User: The target is UPF0235 protein QGN29_02505 from Temperatibacter marinus.

Target sequence: MAISLLDDYISVAIKAYPASKINRVMKPIVNDAGESYIHVYTTKAAEKGKANKAIINLLSEEWGLPKNSIHVARGEASRFKMIKITSHINERFALLQNWVKENN

Starting antibody Fv, numbered sequentially along each chain: VH: EVQLVESGGGLVQPGGSLRLSCAASGFTSSNYVDHWVRQAPGKGLEWVASIIANVDLISYADSVKGRFTISADTSKNTAYLQMNSLRAEDTAVYYCARGDLGHGIFRQYMDYWGQGTLVTVSS VL: DIQMTQSPSSLSASVGDRVTITCRASQSIENFLAWYQQKPGKAPKLLIYSASKLQSGVPSRFSGSRSGTDFTLTISSLQPEDFATYYCQQDYSSPFTFGQGTKVEIK

Folding the sequences together gives this model.
Amino acid sequence: MAISLLDDYISVAIKAYPASKINRVMKPIVNDAGESYIHVYTTKAAEKGKANKAIINLLSEEWGLPKNSIHVARGEASRFKMIKITSHINERFALLQNWVKENN
Amino acid sequence: EVQLVESGGGLVQPGGSLRLSCAASGFTSSNYVDHWVRQAPGKGLEWVASIIANVDLISYADSVKGRFTISADTSKNTAYLQMNSLRAEDTAVYYCARGDLGHGIFRQYMDYWGQGTLVTVSS
Amino acid sequence: DIQMTQSPSSLSASVGDRVTITCRASQSIENFLAWYQQKPGKAPKLLIYSASKLQSGVPSRFSGSRSGTDFTLTISSLQPEDFATYYCQQDYSSPFTFGQGTKVEIK
């Protein structure tokens, strides 16, 4: 649910927490509406793409994935964002599915 | 204490086969990648193959595609390299190596190495 | 395939010298670069990962840096145990290619 494999990219649903005290990436937690998000905490402010760059950097570091394959596709000004992962998507999706199922 | 131990090397004729094993012990993480890396006498390191066993993701160097098969038995903490149609240029010390995917699930650098096992392909 | 070109192929140095080894990638690999040390008759040992991060247990005299597709391993003050062959390796995409190696010898 937090990740989906499409024809030419992986779709990743995240909830962003700008201006946090720590940097952290957390595996999905189902909310009261039954929605599933990867939670990304960044110390960077919520302004003018600073949080979006920090989110890409944190996901790149958490997964060991090149930054140039990670894009904010929707929700650039929203705490609820859709991330695209491009290139090698079948292999990357299998690993991300396994990562999502592991405990925090 | 973590350890990787290779076995199965030896002398074999061209066209022959060998199966290498890499027995792992002392590792607590189930999230890892196993590699085979070889080194011909007096030469540099050459990546051969990788397996991420828990998701069955496998890759090979072009020089060994169709001749070598990497596999794993996670219940035995052991990775294997089945080498068929061996050639003189396959003569090398074969190292197994393991990467800890806890540092990043797509990182392929090699935290731990075994001692190596010698494969000699000669008439 | 991503080609990794190391220079020099060999160098001679004295204990206490500052040693610099370079590795160039044939395309952008971001920071997906590791450095290994190999002593004769021994397995390689990881020194640096992610271009500049020091592996646990590796002495602080080792450092790594990146400028574009050029990567540098530096030994700030060479010690007797540092005479070895050094390899870079990209982990950006398969095949996970190594440089050809740089042999550091006693002068």
């Amino acid at each position: 649910m937090a990740i989906s494999l499409l024809d030419d990219y992986i779709s990743v649903a995240i909830k962003a927490y700008p201006a946090s005290k720590i940097n952290r990436v957390m595996k999905p937690i189902v909310n009261d509406a039954g929605e599933s998000y990867i939670h990304v905490y960044t110390t960077k402010a919520a302004e003018k793409g600073k949080a979006n760059k920090a989110i890409i950097n944190l996901l790149s570091e958490e997964w060991g994935l090149p930054k140039n394959s990670i894009h904010v596709a929707r929700g650039e000004a929203s705490r609820f964002k859709m991330i695209k992962i491009t290139s090698h998507i079948n292999e990357r999706f299998a690993l991300l599915q396994n990562w999502v199922k592991e405990n925090n | 204490e973590v350890q990787l131990v290779e076995s199965g090397g030896g002398l074999v004729q061209p066209g022959g086969s060998l199966r290498l094993s890499c027995a792992a012990s002392g590792f607590t993480s189930s999230n890892y990648v196993d590699h085979w890396v070889r080194q011909a006498p007096g030469k540099g390191l050459e990546w051969v193959a990788s397996i991420i066993a828990n998701v069955d993701l496998i890759s090979y160097a072009d020089s060994v595609k169709g001749r070598f098969t990497i596999s794993a038995d996670t219940s035995k903490n052991t990775a294997y390299l089945q080498m068929n149609s061996l050639r003189a240029e396959d003569t090398a010390v074969y190292y197994c190596a393991r990467g800890d995917l806890g540092h990043g699930i797509f990182r392929q650098y090699m935290d731990y190495w075994g001692q190596g096992t010698l494969v000699t392909v000669s008439s | 395939d991503i080609q990794m070109t190391q220079s020099p192929s060999s160098l001679s140095a004295s204990v206490g010298d500052r040693v610099t080894i370079t590795c160039r990638a044939s395309q952008s690999i971001e920071n997906f670069l590791a450095w290994y040390q190999q002593k004769p008759g021994k397995a390689p040992k990881l020194l640096i990962y992610s271009a500049s991060k020091l592996q646990s247990g590796v002495p602080s005299r080792f450092s790594g840096s990146r400028s574009g597709t050029d990567f540098t391993l530096t030994i700030s003050s060479l010690q007797p145990e540092d005479f070895a062959t050094y390899y870079c390796q990209q982990d950006y995409s398969s095949p996970f290619t190594f440089g050809q190696g740089t042999k550091v010898e006693i002068k």

Expert: Every structure and binding outcome here is a computer prediction, not a measurement.

User: Tell me what G to R at heavy position 104 does to affinity for the target.

Expert: It leaves predicted affinity about unchanged, so the starting design remains the incumbent. Heavy G104, in CDR-H3, only grazes target E62, W63 and G64. The arginine hydrogen bonds to target E62, but backbone to backbone, making no use of its charge. Elsewhere, new hydrogen bonds to target E91 and N98 may be offset by heavy V55, L57 and I105 losing their packing against target L95.

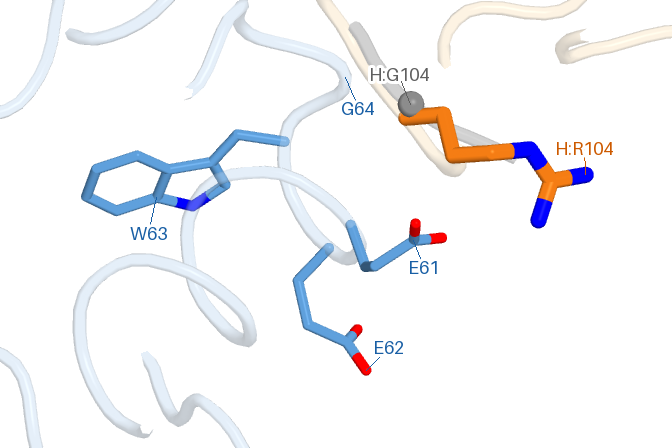
Heavy G to R at position 104 near target E61, E62, W63 and G64, with the old side chain gray, the new one orange and target residues blue. The close-ups each come from a single predicted structure, whose polar contacts are dashed; the text goes by what most predictions agree on, which may be fewer bonds.

User: Is binding preserved with F to V at heavy position 106 and E to Q at light position 30?

Expert: No, predicted binding is reduced, and the incumbent stays. Heavy F106, in CDR-H3, lies against target W63, G64, L65, R92, L95 and L96. The smaller valine keeps the backbone hydrogen bond to W63 but stops packing against W63, R92 and L96. In CDR-L1, light Q30 still touches target P66 but lacks the glutamate's hydrogen bonds to the backbone of target K67 and N68. Either mutation could be responsible.

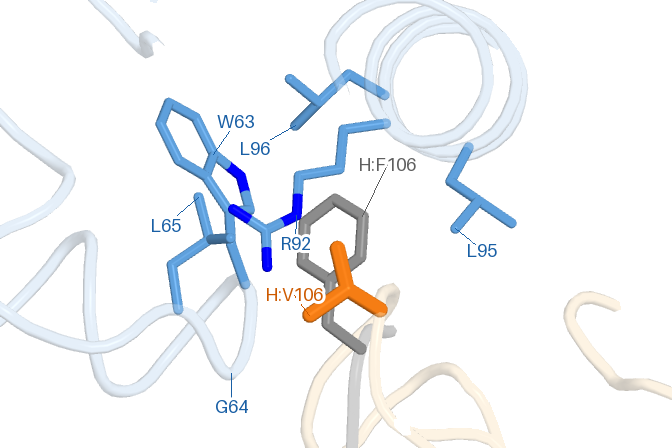
Heavy F to V at position 106, with target W63, G64, L65, R92, L95 and L96.

User: Is V to A at heavy position 33 something I'd regret ordering, binding-wise?

Expert: No, it improves predicted binding, and this design becomes the incumbent. Neither residue at this CDR-H1 position makes a lasting contact with the target, so the contacts don't explain the gain.

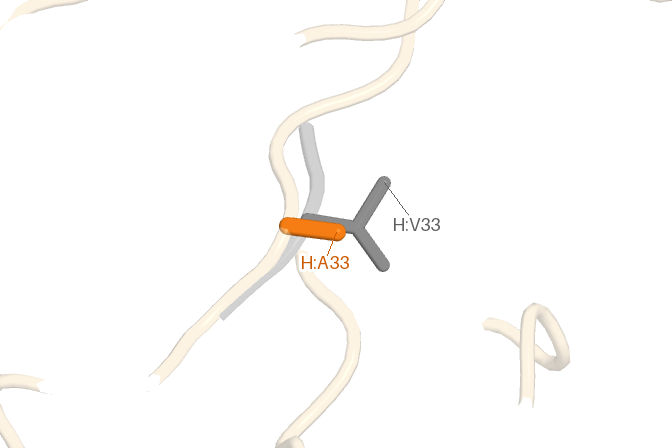
Heavy V to A at position 33, with no target residue close enough to draw.

User: Is the design with F to L at light position 32 worse at binding than the incumbent?

Expert: Yes, it is predicted to be far worse, and it is dropped. Light F32, in CDR-L1, covers G64, L65 and P66 of a target loop. Leucine reaches only P66, and light Y92 also loses its hydrogen bond to target N68. A broad, flat ring probably fits along this loop in a way that a branched side chain cannot.

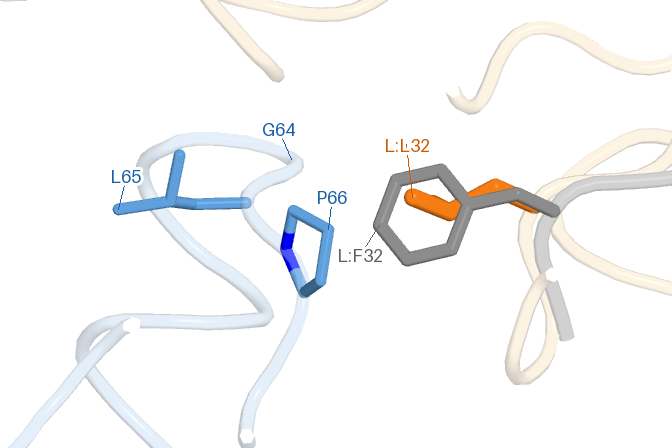
Light F to L at position 32, with target G64, L65 and P66.

User: What do N to K at heavy position 54 and L to I at heavy position 57 do to affinity?

Expert: They raise predicted affinity, and both CDR-H2 mutations carry forward. Heavy N54 hardly reaches target N98, whereas lysine packs against it and forms a salt bridge with target E102. Heavy I57 keeps the leucine's contacts with target E91 and L95, and heavy N31 gains a hydrogen bond to target N98. A long, positive side chain reaching an acidic one is a plausible reason, though this design doesn't separate the two mutations.

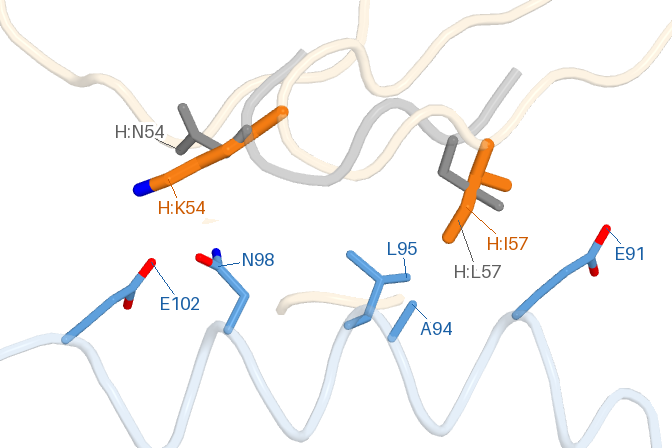
Heavy N to K at position 54 and L to I at position 57, with target E91, A94, L95, N98 and E102.

User: Is binding preserved with F to V at light position 32?

Expert: No, predicted binding falls sharply, so light F32 stays. Like leucine, valine holds on to target P66 but gives up G64 and L65, and the hydrogen bond from light Y92 to target N68 goes again, although light E30 gains packing against N68. Being hydrophobic seems insufficient at this position.

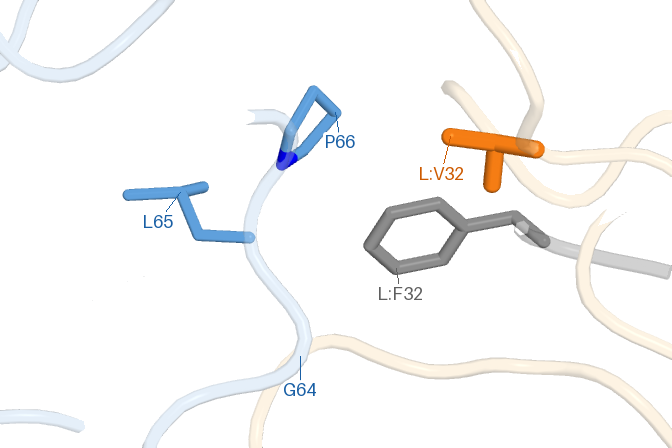
Light F to V at position 32, with target G64, L65 and P66.

User: Would I regret ordering D to G at heavy position 56, G to R at heavy position 99 and F to Y at light position 96?

Expert: No, modelled binding improves, and all three join the incumbent. They sit in CDR-H2, CDR-H3 and CDR-L3, respectively, and none steadily touches the target before or after. An effect on loop shape or overall charge is conceivable, but the contacts offer no explanation, and no single mutation can take the credit.

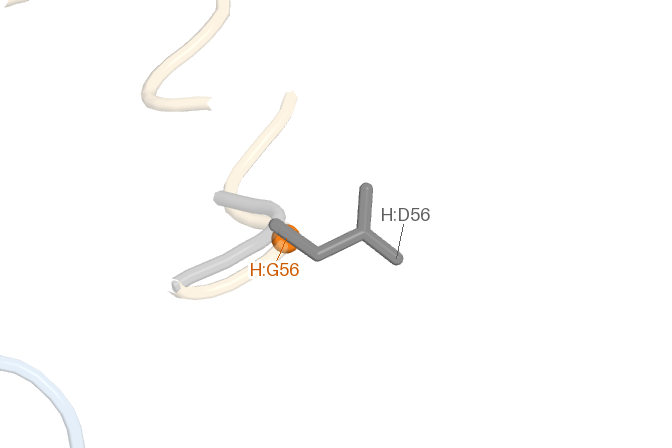
Heavy D to G at position 56, with no target residue near enough to show.

User: Is the design with D to I at heavy position 100 worse at binding than the incumbent?

Expert: No, they are predicted to be comparable, and the incumbent stays. This CDR-H3 position has no persistent target contact as either an acidic or a hydrophobic residue. Nearby, heavy H103 gains a hydrogen bond to target E62, with no evident benefit.

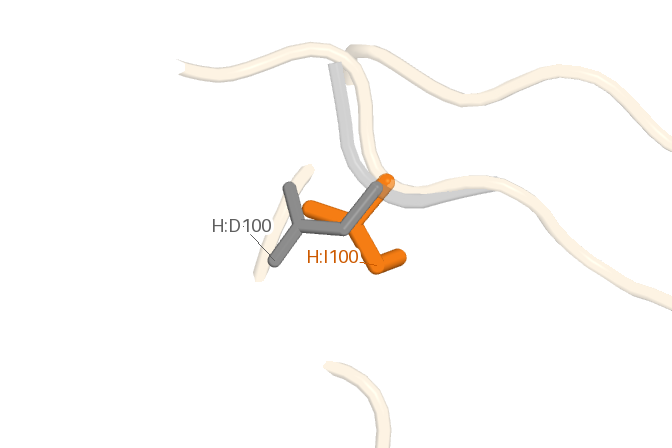
Heavy D to I at position 100, with no target residue within drawing range.

User: Tell me what happens to affinity with three heavy mutations: G to P at position 104, I to W at position 105 and F to L at position 106.

Expert: Predicted affinity drops a long way, and none is kept. In the incumbent, heavy G104 now has a backbone hydrogen bond to target E62, which the more rigid proline loses. Heavy I105 packs against target W63, L95, L96 and W99. Tryptophan leaves L96, reaches target N98 and E102, and moves its backbone hydrogen bond from W63 to E62. Heavy L106 loses target L96 too. The tip of CDR-H3 may sit less snugly on this hydrophobic patch, but the three effects can't be separated.

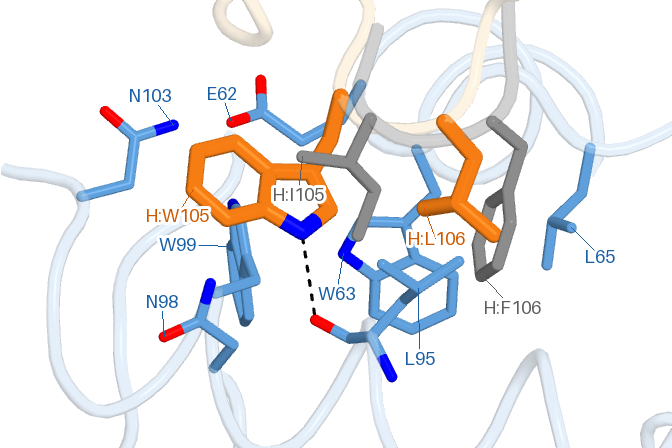
Heavy I to W at position 105 and F to L at position 106, with target residues including E62, W63, L65, L95, N98 and W99.

User: Is binding preserved with N to K at heavy position 31, K to P at heavy position 54 and F to K at light position 32?

Expert: No, computed binding is greatly reduced, and the incumbent stands. Heavy K31, in CDR-H1, trades the asparagine's hydrogen bonds to target N98 and E102 for a salt bridge with E102, while heavy P54 forfeits the existing bridge to that residue. Light K32 merely brushes target S60, G64 and L65, and light E30 and Y92 lose their hydrogen bonds to target N68. Removing the ring is a likely contributor, given the single mutations at light position 32.

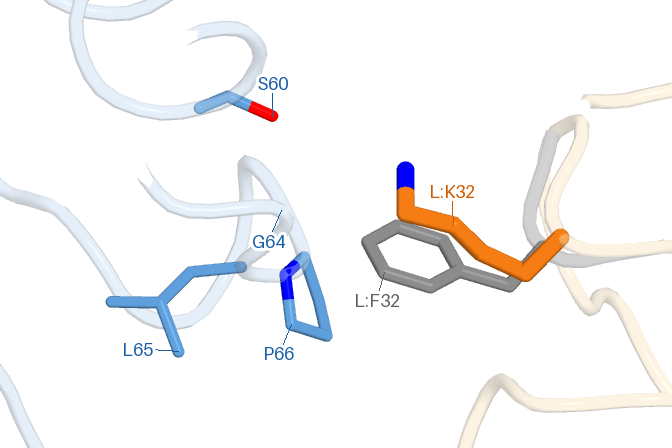
Light F to K at position 32, with target S60, G64, L65 and P66.

User: Would I regret ordering H to N at heavy position 103, I to M at heavy position 105 and Y to L at light position 92?

Expert: Not really; predicted binding is about the same, though the incumbent is retained. Heavy position 103 only skims the target either way. Heavy M105, flexible and hydrophobic, reproduces the isoleucine's contacts with target W63, L95, L96 and W99. In CDR-L3, light L92 still rests on target P66 but lacks the tyrosine's hydrogen bond to target N68. That suggests this bond alone doesn't account for the large losses at light position 32.

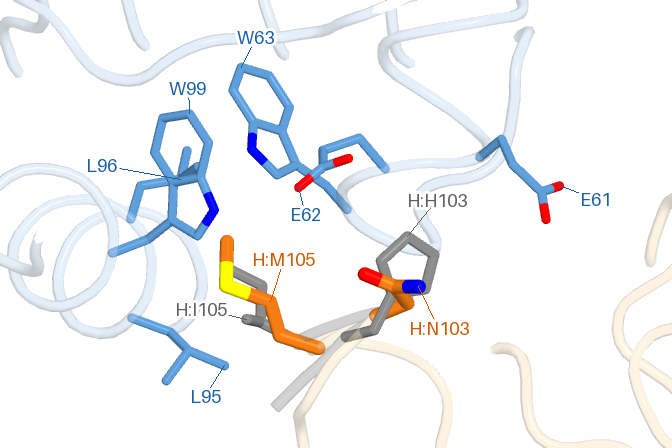
Heavy H to N at position 103 and I to M at position 105, with target E61, E62, W63, L95, L96 and W99.

User: Is binding worse than the incumbent's with N to S at heavy position 31, F to W at heavy position 106 and F to V at light position 32?

Expert: Yes, far worse in the prediction, and the design is set aside. It has no reliable modelled placement on the target, so its new contacts are unknown. The mutations replace residues that hydrogen bond to target N98 and E102, cover its hydrophobic patch and lie along its loop. Light V32 is already very costly on its own, making it a suspect here.

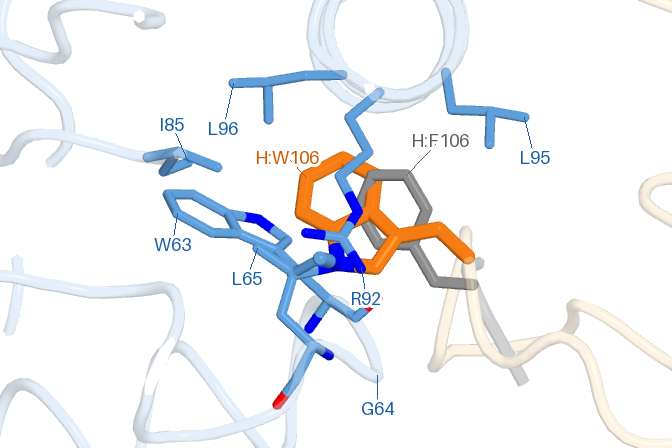
Heavy F to W at position 106, with target W63, G64, L65, I85, R92, L95 and L96.

User: What does F to W at heavy position 106 do to affinity by itself?

Expert: It lowers predicted affinity, so heavy F106 stays. Tryptophan keeps the backbone hydrogen bond to target W63 and the packing against W63, L65, R92 and L95, but misses L96. The designs with valine and leucine here also miss target L96, so phenylalanine's shape may matter more than sheer bulk.

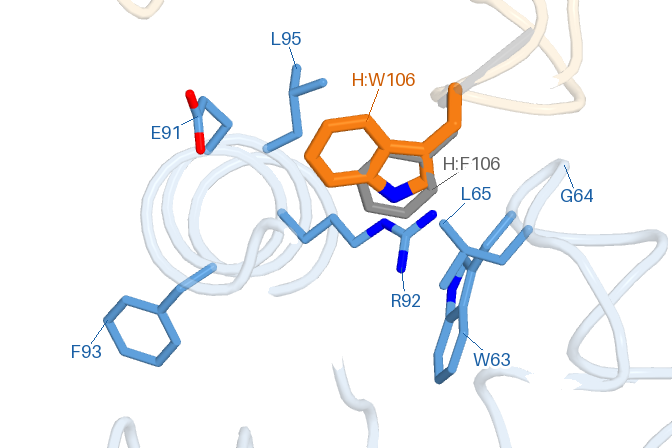
Heavy F to W at position 106, with target W63, G64, L65, E91, R92, F93 and L95.

User: Is binding preserved with N to K at heavy position 31, G to N at heavy position 104 and F to Y at light position 32?

Expert: No, it is expected to be much weaker, and the incumbent stays. The original residues supply hydrogen bonds to target N98, E102 and E62, plus packing along G64 to P66. The new complex is too uncertain to show what replaces them, so the contacts can't explain the loss or say whether light Y32 alone would be tolerated.

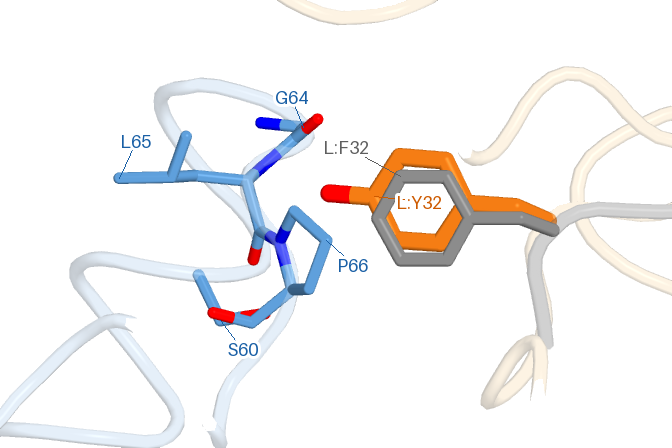
Light F to Y at position 32, laid onto the incumbent's pose, with target S60, G64, L65 and P66.

User: Would I regret ordering K to N at heavy position 54 with I to L at heavy position 105?

Expert: Probably; predicted binding gets worse, and neither is adopted. Going back to heavy N54 removes the salt bridge with target E102 and most of the contact with target N98, which also loses its hydrogen bond from heavy N31. Heavy L105 keeps all the isoleucine's contacts. That points toward the missing lysine, although a subtler cost from leucine remains possible.

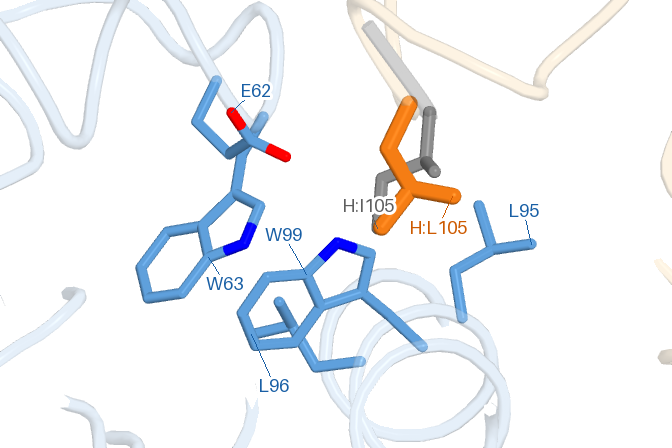
Heavy I to L at position 105, with target E62, W63, L95, L96 and W99.

User: Which design comes out best overall?

Expert: The incumbent, with this sequence: VH: EVQLVESGGGLVQPGGSLRLSCAASGFTSSNYADHWVRQAPGKGLEWVASIIAKVGIISYADSVKGRFTISADTSKNTAYLQMNSLRAEDTAVYYCARRDLGHGIFRQYMDYWGQGTLVTVSS VL: DIQMTQSPSSLSASVGDRVTITCRASQSIENFLAWYQQKPGKAPKLLIYSASKLQSGVPSRFSGSRSGTDFTLTISSLQPEDFATYYCQQDYSSPYTFGQGTKVEIK

Its heavy chain carries V to A at position 33, N to K at position 54, D to G at position 56, L to I at position 57 and G to R at position 99. Its light chain carries F to Y at position 96. It is predicted to bind far better than the starting design, with a confidently modelled interface.

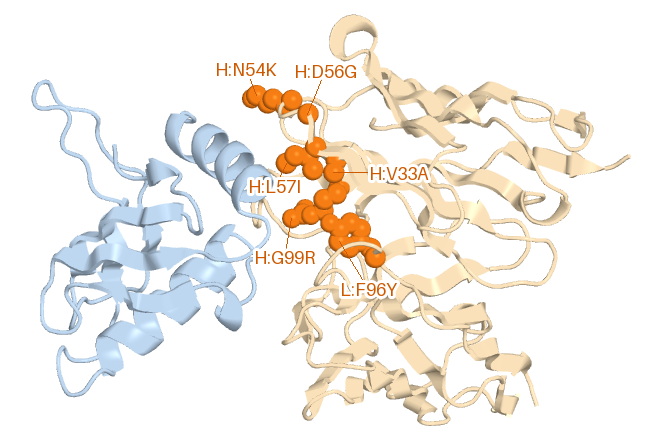
The whole final complex, with the target pale blue, the binder pale orange and side chains that differ from the start as orange spheres.

User: What does this target want from a binder?

Expert: The predictions favor closely fitting hydrophobic side chains on two neighboring surfaces. Heavy I105 and F106 cover the target patch around W63, L95 and L96, both making backbone hydrogen bonds to W63, while heavy I52, V55 and I57 gather around L95. Light F32 lies along the target loop from G64 to P66. Phenylalanine is preferred at heavy 106 and light 32, whereas heavy 105 appears to accept methionine too.

Around that core, the favored design has polar partners: heavy K54 and N31 for target N98 and E102, light E30 for the backbone of target K67 and N68, and light K53, never varied, for target E61. Positions without steady contact can also improve predicted binding, as heavy A33 shows.

The predictions argue most clearly against smaller aliphatic residues at light 32, and also against tryptophan at heavy 106. With less certainty, since those mutations come in groups, they discourage shrinking heavy F106, removing heavy K54 or rebuilding the CDR-H3 tip with proline and tryptophan.